Student: The target is a sugar ABC transporter substrate-binding protein from Eggerthellaceae: MLSEWTLIDEVAAGTPTPGGGAAAAYVGALGSALNSMVGNLTVGKKSYVDVEDQVKECLSQLQRVREELLALSKKDSEAFAPLAACYKMPRATEEEKAQRTKAMQKALIDAIEVPLSIMKACARVIDLSDFMAHNGSKMALSDVATGVSFAKGALKGAALNIFVNAKMLEDRKLAKRYTDETECLIIEWGKRADDIYVFVLEGLR

The starting nanobody, numbered sequentially, is: EVQLVESGGGVVQPGGSLRLSCVASRIDLRFQIMAWYRQTPGNQRDWLATILVFGTKFYADSVKGRFTVSRDNAKNTVYLQMNSLRPEDTALYYCRDSNGSYWGQGTLVTVSS

A model of the two together, with the target as the first chain:
């Protein structure tokens, strides 16, 4: 039985973590893994000798971003506890209320930065997938398109906790910077992922 | 027709630096994976560096830490910054787009004392 069965059960449970961000990071890591499979099927083939060194560099970077996404999945779950602890802080005095608010605003920023990192890592998977779509073994390109679809879904899924947490930030300029950056990432990388998917699909028809 | 024009080559002493440019016409580099190669007489072209559409970069081991690829999409141009040049870097340098087999005429880099 794969260890990922345990993650799926934990996500399905009635607990707040692991949640959508942690799940999104795992899905992004699977997108990287599918592109790595295509690269590994490409290296060593005579018809791809002219791109082999580039494919090996792509594989190295796919491995690093996959490892990053798996670490971010854990960090996403861990970012919940400091935020949850803020709700238990004393609030009877004005000094206590001020300290609670300060701690909560810091915890919100930390809870935003992790899914933002997940989104950026997924964007790197999509960029690397574009290379693999054009340079990888044509017999396996359907797995590039599958992987890029996963990375797009992961990017969009990670975005949602940014919007949720940014609503609770008191610094409205900072909140707008986070949400504007997040919206730009969704639009830009969503379009690129769709273009890669269509490129591969048209070659399969 | 797509055209790629390399420039910035020249003669430089060992340890020196050069910046190569590759200007494209009739193709929009914003949507292209671009690469640099070099070639010495009698040998196949050697891949050096690749820059992906959104800035992910790959380098051959022989140039890592010395060469940097970059792009300026507003100028439809790709660059190769070459530092710490060595006599073995002497070659004809080409840029290439990934979607076509278009090559420029190349720009000559000579590293000699």
């Amino acid at each position: 039985m794969l260890s990922e069965w345990t993650l799926i059960d934990e996500v399905a449970a009635g607990t707040p973590t692991p949640g959508g961000g942690a799940a999104a990071a795992y899905v992004g890591a699977l997108g990287s893994a599918l592109n790595s499979m295509v690269g590994n099927l490409t290296v060593g083939k005579k018809s791809y000798v002219d791109v082999e060194d580039q494919v090996k560099e792509c594989l190295s970077q796919l491995q690093r971003v996959r490892e990053e996404l798996l670490a971010l999945s854990k960090k996403d779950s861990e970012a919940f506890a400091p935020l949850a602890a803020c709700y238990k802080m004393p609030r009877a005095t004005e000094e206590e209320k001020a300290q609670r608010t300060k701690a909560m605003q810091k915890a919100l920023i930390d809870a935003i930065e992790v899914p933002l990192s997940i989104m950026k890592a997924c964007a790197r998977v999509i960029d690397l997938s574009d290379f693999m779509a054009h340079n990888g073994s044509k017999m396996a390109l359907s797995d590039v398109a599958t992987g890029v679809s996963f990375a797009k879904g992961a990017l969009k899924g990670a975005a949602l906790n940014i919007f949720v947490n940014a609503k609770m930030l008191e610094d409205r300029k900072l909140a707008k910077r986070y949400t504007d950056e997040t919206e730009c990432l969704i639009i830009e990388w969503g379009k690129r992922a769709d273009d890669i998917y269509v490129f591969v699909l048209e070659g399969l028809r | 027709e797509v055209q790629l024009v390399e420039s910035g080559g020249g003669v430089v002493q060992p340890g020196g630096s050069l910046r190569l440019s590759c200007v494209a016409s009739r193709i929009d580099l914003r949507f292209q994976i671009m690469a640099w190669y070099r070639q010495t007489p009698g040998n196949q072209r050697d891949w050096l560096a690749t820059i992906l559409v959104f800035g992910t970069k790959f380098y051959a081991d022989s140039v890592k830490g010395r060469f940097t690829v970059s792009r300026d999409n507003a100028k439809n141009t790709v660059y190769l910054q070459m530092n710490s040049l060595r006599p073995e870097d002497t070659a004809l340098y080409y840029c290439r787009d990934s979607n076509g087999s278009y090559w420029g005429q190349g720009t000559l880099v000579t590293v000699s004392s």

All structures and binding outcomes here are computed, not measured.

How do Phe31Tyr, Leu52Lys and Asn99His affect the bound state? The binder's Leu52, in CDR2, packs against target Asp127, Leu128 and Phe131. Its Phe31, in CDR1, has no steady contact, and Asn99, in CDR3, grazes target His134.

Tutor: They are predicted to destabilise it greatly, and no reliable pose emerges. Lysine may put a charge where a hydrophobic group is needed, though the mutations cannot be separated.

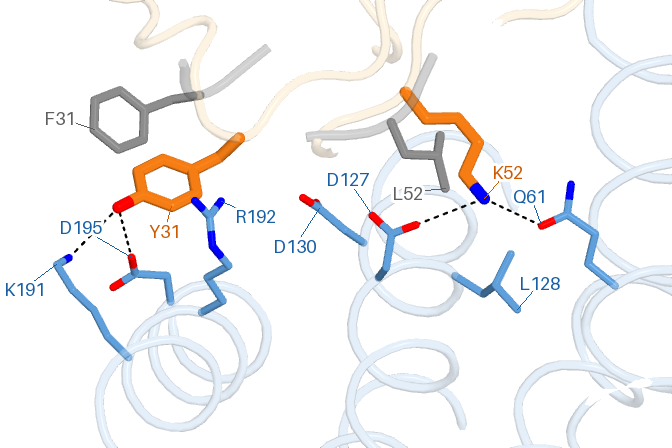
Leu52Lys and Phe31Tyr near target Asp127, Leu128 and Arg192, with old side chains gray, new ones orange and target residues blue. These views use one predicted model apiece and draw its polar contacts as dashes; the text goes by what most predictions agree on, which may be fewer bonds.

Student: Is Val53Glu with Thr56Leu predicted to bind less well than the incumbent, our best design so far? In CDR2, Val53 rests against target Arg192, and Thr56 hydrogen-bonds to target Asp127 through backbone and side chain.

Tutor: Yes, far less well, by prediction. Glutamate might seem a natural partner for arginine, but the placement is too uncertain to show any pairing or single out either mutation.

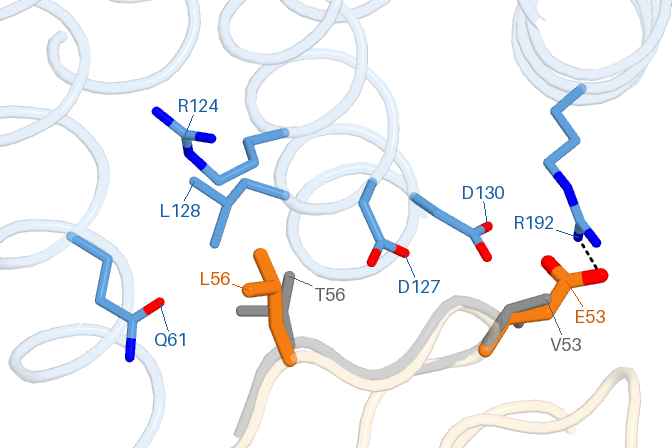
Thr56Leu and Val53Glu with target Arg124, Asp127 and Arg192.

Student: Does Phe31Tyr with Asn99Phe improve computed binding? Both replace residues with little or no target contact.

Tutor: No, predicted binding declines sharply, with no dependable pose. The old contacts don't explain this.

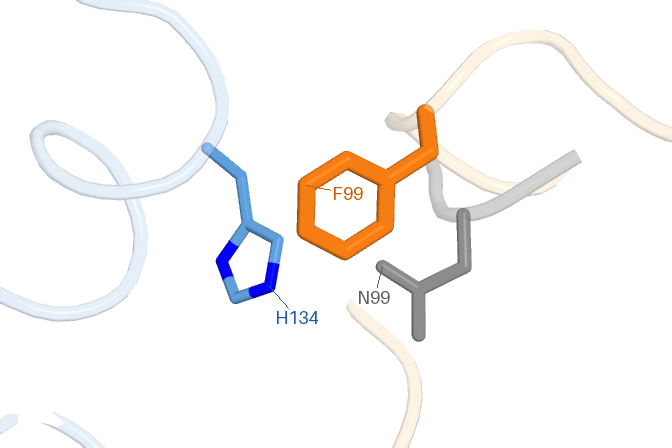
Asn99Phe beside target His134, overlaid on the earlier design's pose.

Student: Good or bad for predicted binding: Leu52Ile with Phe54Arg? Leu52 lies on target Asp127, Leu128 and Phe131. Phe54, also in CDR2, packs against target Glu188, Trp189 and Arg192, and its backbone hydrogen-bonds to Asp127.

Tutor: Very bad, the predictions say, and the binder finds no clear position. Arginine could be repelled by target Arg192, or isoleucine's branching could spoil the fit at 52.

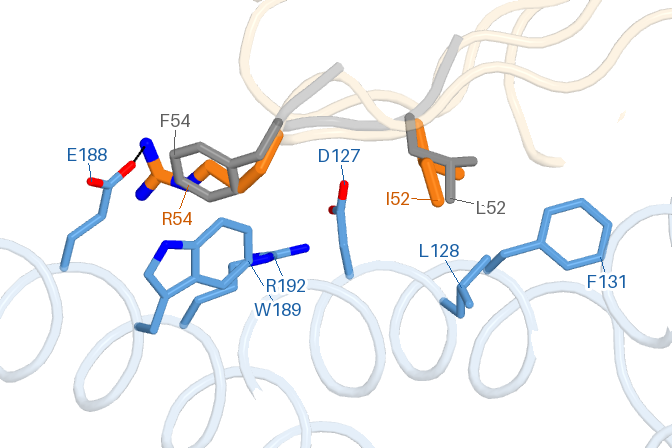
Phe54Arg and Leu52Ile with target Leu128, Phe131, Trp189 and Arg192.

Student: What do Phe54Lys, Phe58Tyr and Tyr59Trp do to the complex? Phe54 sits by target Trp189 and Arg192. Further along CDR2, Phe58 contacts target Glu57, Cys58, Gln61, Leu128 and Phe131, while Tyr59 brushes Glu57.

Tutor: The modelled complex is much less stable, its pose unresolved. A positive charge at 54 is again suspect, as is an added hydroxyl in the close surroundings of 58.

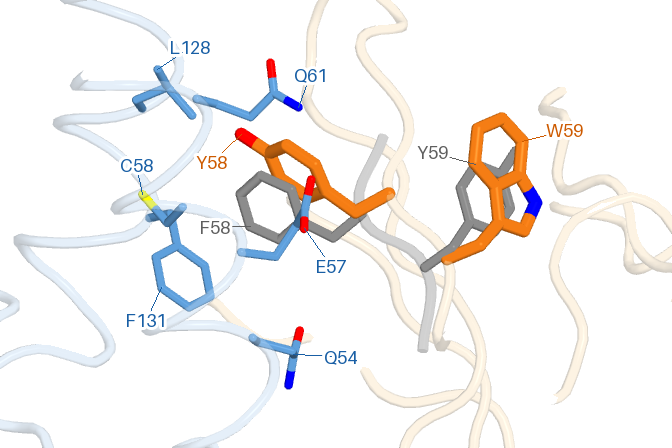
Phe58Tyr and Tyr59Trp with target Glu57, Cys58, Leu128 and Phe131.

Student: Would Ile33Val with Thr50Gln weaken modelled binding? Ile33, in CDR1, packs against target Asp130 and Phe131, and Thr50, in CDR2, hydrogen-bonds to target Gln54.

Tutor: Yes, the expected loss is large, with no trustworthy pose. Valine offers less packing surface, and glutamine may be too long to keep threonine's bond.

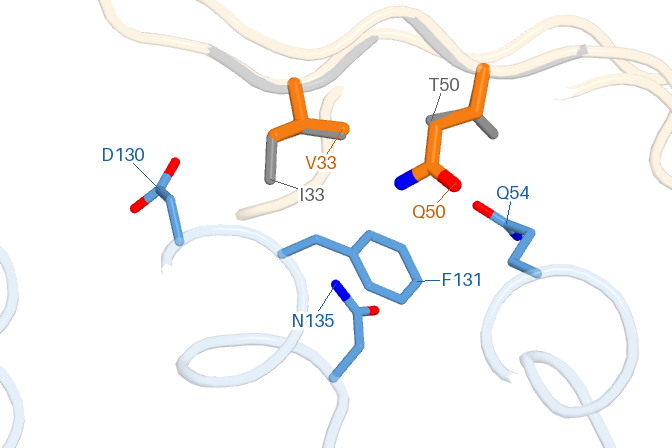
Ile33Val and Thr50Gln with target Gln54, Asp130 and Phe131, overlaid on the earlier design's pose.

Student: Do Phe54Tyr, Gly55Asp and Phe58Glu improve on the incumbent? Phe54 lies against target Trp189, Phe58 against Leu128 and Phe131, and Gly55 just reaches Asp127.

Tutor: No, computed binding falls steeply and the placement is uncertain. Phe58Glu is a plausible cause, putting a negative charge beside hydrophobic residues and target Glu57. The starting design remains the incumbent.

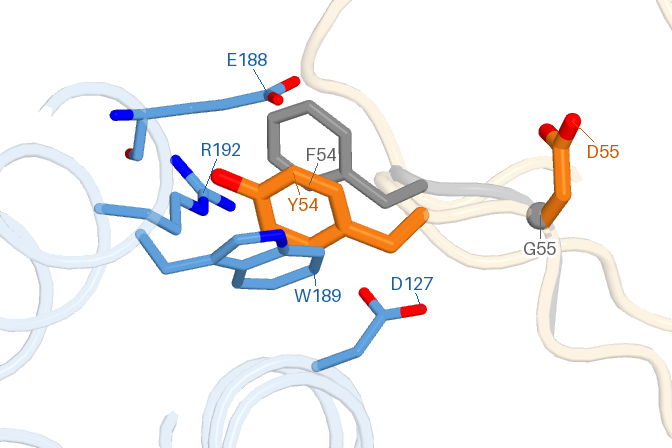
Phe54Tyr and Gly55Asp with target Asp127, Trp189 and Arg192, overlaid on the earlier design's pose.

Student: Is Phe54Leu with Thr56Ile good or bad? Both old residues hydrogen-bond to target Asp127, and Phe54 also packs against Glu188, Trp189 and Arg192.

Tutor: Good, by prediction, so this becomes the incumbent. Leu54 keeps its backbone bond and settles against target Ala123, Arg124, Asp127 and Trp189. Ile56 gives up threonine's bonds but packs against target Gln61, Arg124 and Leu128. The binder's Val53 gains a backbone bond to Asp127 and contact with Trp189, while its Trp47, Leu52 and Lys57 each lose an interaction. The loop seems to reseat, with aliphatic side chains covering the nonpolar parts of the target's helices.

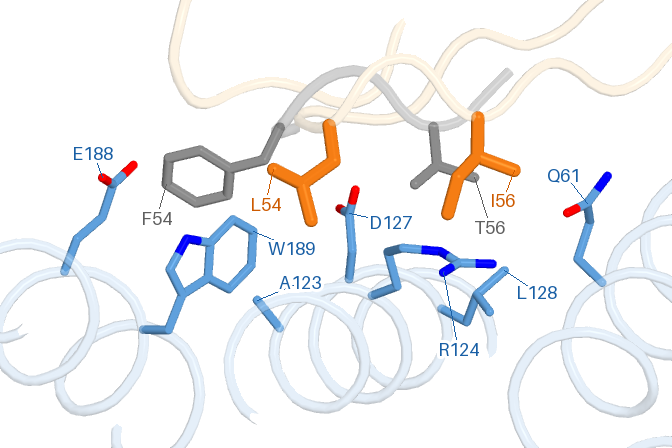
Phe54Leu and Thr56Ile with target Ala123, Arg124, Asp127, Leu128 and Trp189.

Student: How do Ser98Gln and Asn99His affect the bound state? In the incumbent's CDR3, Ser98 has no steady contact, while Asn99 hydrogen-bonds to target Asp130 and packs against His134.

Tutor: They are predicted to stabilise it, and both are carried forward. His99 packs against target His134 and hydrogen-bonds to it, and Gln98 brushes target Phe131 and Asn135. Histidine's flat, polar ring may suit this edge by offering packing and bonding together. Its presence in the first design shows why a poor combination cannot condemn each member.

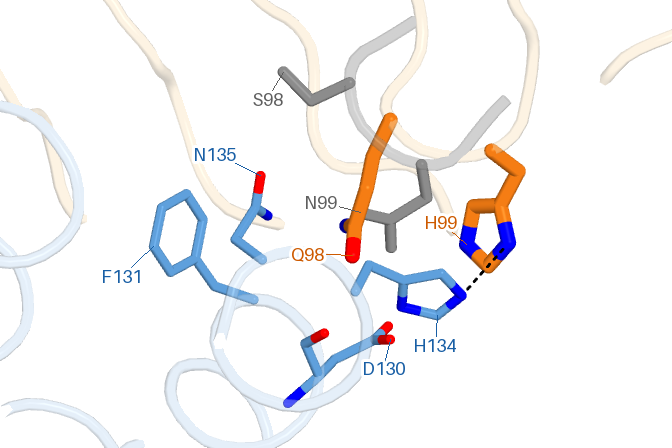
Asn99His and Ser98Gln with target Asp130, Phe131, His134 and Asn135.

Student: Would a design with Ile33Val, Leu54His and Phe58Tyr be expected to bind less well? Ile33 packs on target Asp130 and Phe131, Leu54 on Ala123, Arg124, Asp127 and Trp189, and Phe58 spans Glu57 to Phe131.

Tutor: Yes, much less well in the prediction. Val33 hardly reaches its partners, while Tyr58 keeps the same neighbours. His54 hydrogen-bonds to target Glu188 and Arg192 but leaves Ala123 and Arg124, and the binder's Val53 loses its Asp127 bond and Trp189 contact. The new polar bonds apparently cannot repay those losses.

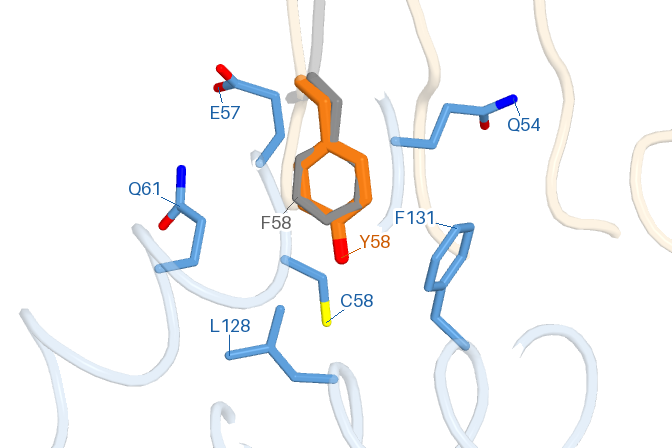
Phe58Tyr with target Glu57, Cys58, Gln61, Leu128 and Phe131.

Student: Does Ile56Val with Lys57His improve modelled binding? Ile56 contacts target Gln61, Arg124 and Leu128, while Lys57 only skims Gln61.

Tutor: No, predicted binding drops a long way. Val56 reaches only Gln61, and His57 has no steady partner. Isoleucine's extra carbon probably matters for reaching Arg124 and Leu128. Size cannot be everything, since leucine at 56 also fared poorly, albeit alongside Val53Glu.

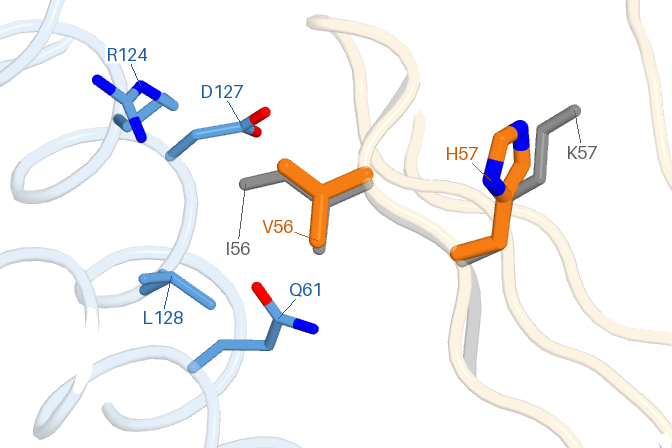
Ile56Val and Lys57His with target Gln61, Arg124, Asp127 and Leu128.

Student: Good or bad: Phe31Pro, Gln32Lys and Gly55Asp? Phe31 now grazes target Glu188, and the other two have no steady contact.

Tutor: Good, according to the predictions, and all three join the incumbent. Pro31 lightly touches target Arg192, Lys32 and Asp55 make no lasting contact, and the binder's Ile56 adds packing against target Asp127. The contacts explain little, so the benefit may come indirectly from loop shape.

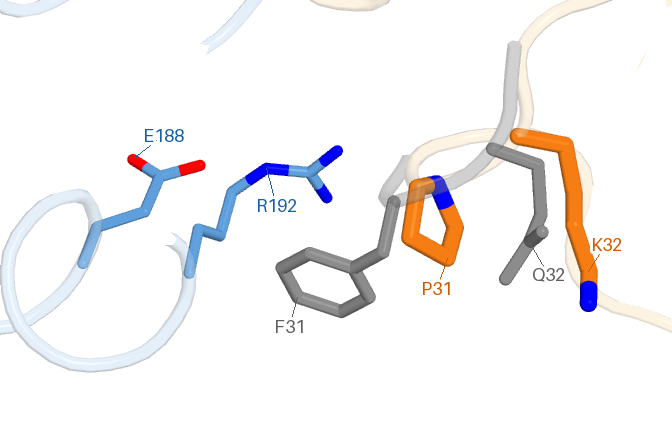
Phe31Pro and Gln32Lys near target Glu188 and Arg192.

Student: What is the impact of Ile33Phe with Leu54Ile? Ile33 meets target Asp130 and Phe131, and Leu54 meets Ala123, Arg124, Asp127 and Trp189.

Tutor: The bound state is predicted to be destabilised. Ile54 keeps leucine's partners, Phe33 additionally reaches target His134, and Leu52 regains target Phe131. However, Phe58 loses contact with target Gln54, and Tyr59 loses a backbone bond to target Glu57, both present in the incumbent. Extra bulk on one side may tilt the binder away from the other.

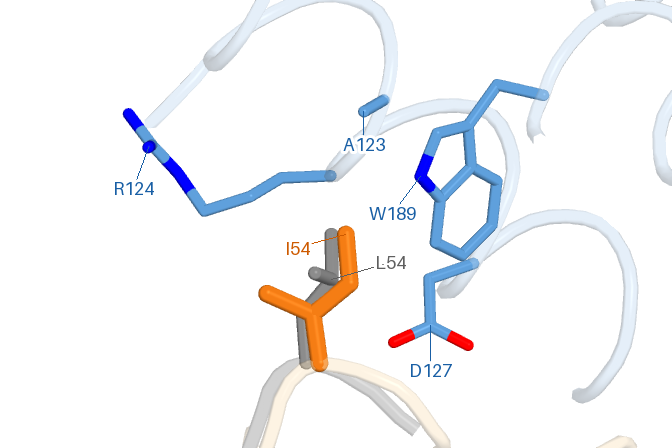
Leu54Ile with target Ala123, Arg124, Asp127 and Trp189.

Student: Is Thr50Gly with Leu52Ile predicted to bind less well? Thr50 hydrogen-bonds to target Gln54, and Leu52 rests on Asp127 and Leu128.

Tutor: Yes, it is expected to be far weaker, with no convincing pose. Glycine cannot supply threonine's side-chain bond, and isoleucine, branching nearer the backbone, may fit poorly at 52.

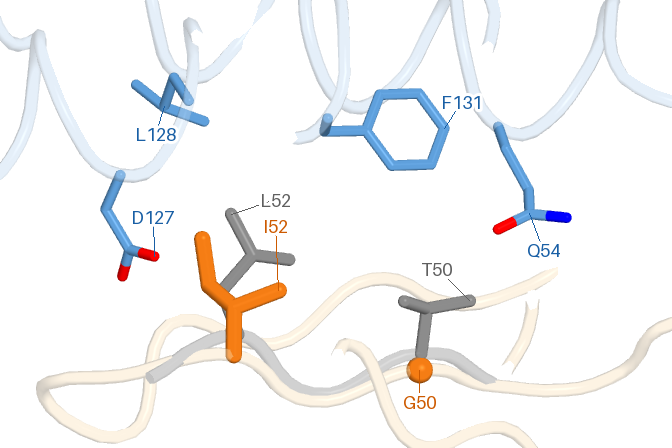
Leu52Ile and Thr50Gly with target Gln54, Asp127 and Leu128, overlaid on the earlier design's pose.

Student: Is computed binding improved by Pro31Trp with Phe58Thr? Pro31 grazes target Arg192, while Phe58 contacts Gln54, Glu57, Cys58, Gln61, Leu128 and Phe131.

Tutor: No, modelled binding declines heavily. Trp31 packs against target Glu188, but Thr58 retains only Glu57. The binder's Tyr37 and Thr50 both lose their bonds to target Gln54, and Ile56 loses Asp127. The phenyl ring probably anchors the surrounding interface as well as filling its own site.

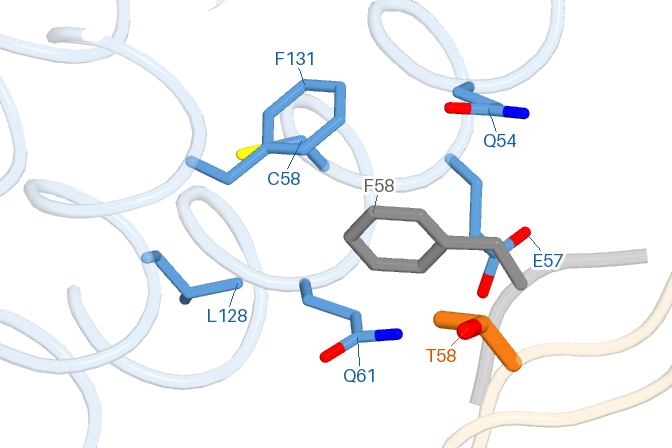
Phe58Thr with target Gln54, Glu57, Cys58, Leu128 and Phe131.

Student: Are Leu52Ile and Phe58Tyr good or bad? Both old residues touch target Leu128, with Leu52 also on Asp127 and Phe58 reaching across to Cys58.

Tutor: Very bad for predicted binding, and no pose can be trusted. Both look conservative, yet every design containing either fares much worse. That suggests a shape-sensitive core, although neither appears alone.

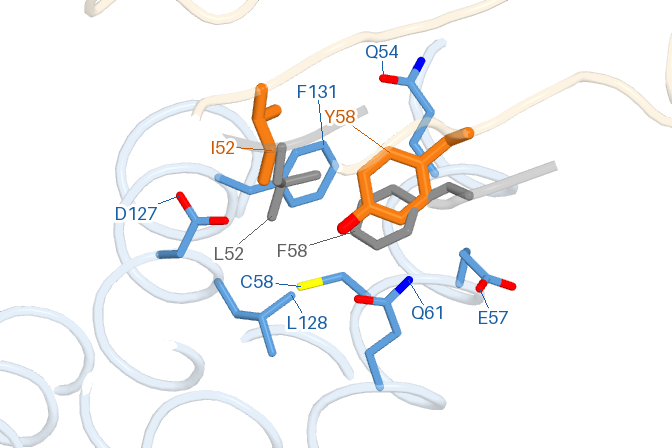
Phe58Tyr and Leu52Ile with target Cys58, Asp127, Leu128 and Phe131.

Student: Which design is best overall?

Tutor: The one carrying Phe31Pro, Gln32Lys, Phe54Leu, Gly55Asp, Thr56Ile, Ser98Gln and Asn99His. It has a confidently modelled interface and is predicted to bind far better than the start: EVQLVESGGGVVQPGGSLRLSCVASRIDLRPKIMAWYRQTPGNQRDWLATILVLDIKFYADSVKGRFTVSRDNAKNTVYLQMNSLRPEDTALYYCRDQHGSYWGQGTLVTVSS

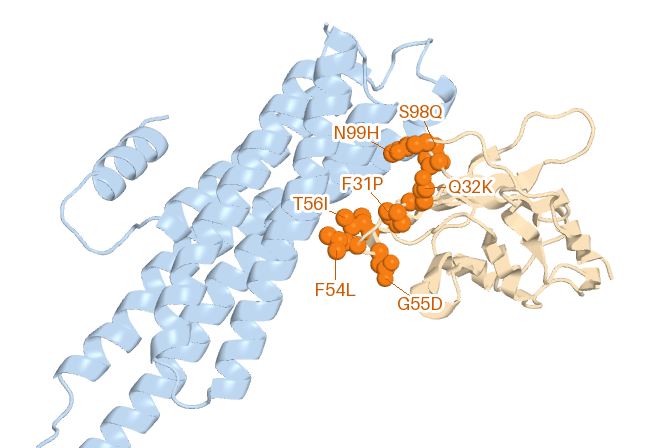
The whole final complex, with the target pale blue, the binder pale orange and side chains that differ from the start as orange spheres.

Student: What does this target want from a binder?

Tutor: The predictions favor closely fitted hydrophobic side chains on its helices, mostly from CDR2. The binder's Phe58 bridges target Cys58, Leu128 and Phe131. Leu52, Leu54 and Ile56 cover the stretch from target Ala123 to Leu128, Val53 meets Trp189 and Arg192, and Ile33 rests on Asp130 and Phe131.

They also favor keeping the polar contacts around that core. The binder's backbone at 53 and 54 bonds to target Asp127, its Tyr37 and Thr50 to Gln54, and its Tyr59 backbone and charged Lys64 to Glu57. At the edge, His99 now packs against target Asp130 and His134 and bonds to Asn135.

They disfavor replacing Thr50, Leu52 or Phe58, putting charged or polar side chains at 54, shortening Ile33 or Ile56, and enlarging Ile33. Because the mutations always come in groups, these preferences remain inferences.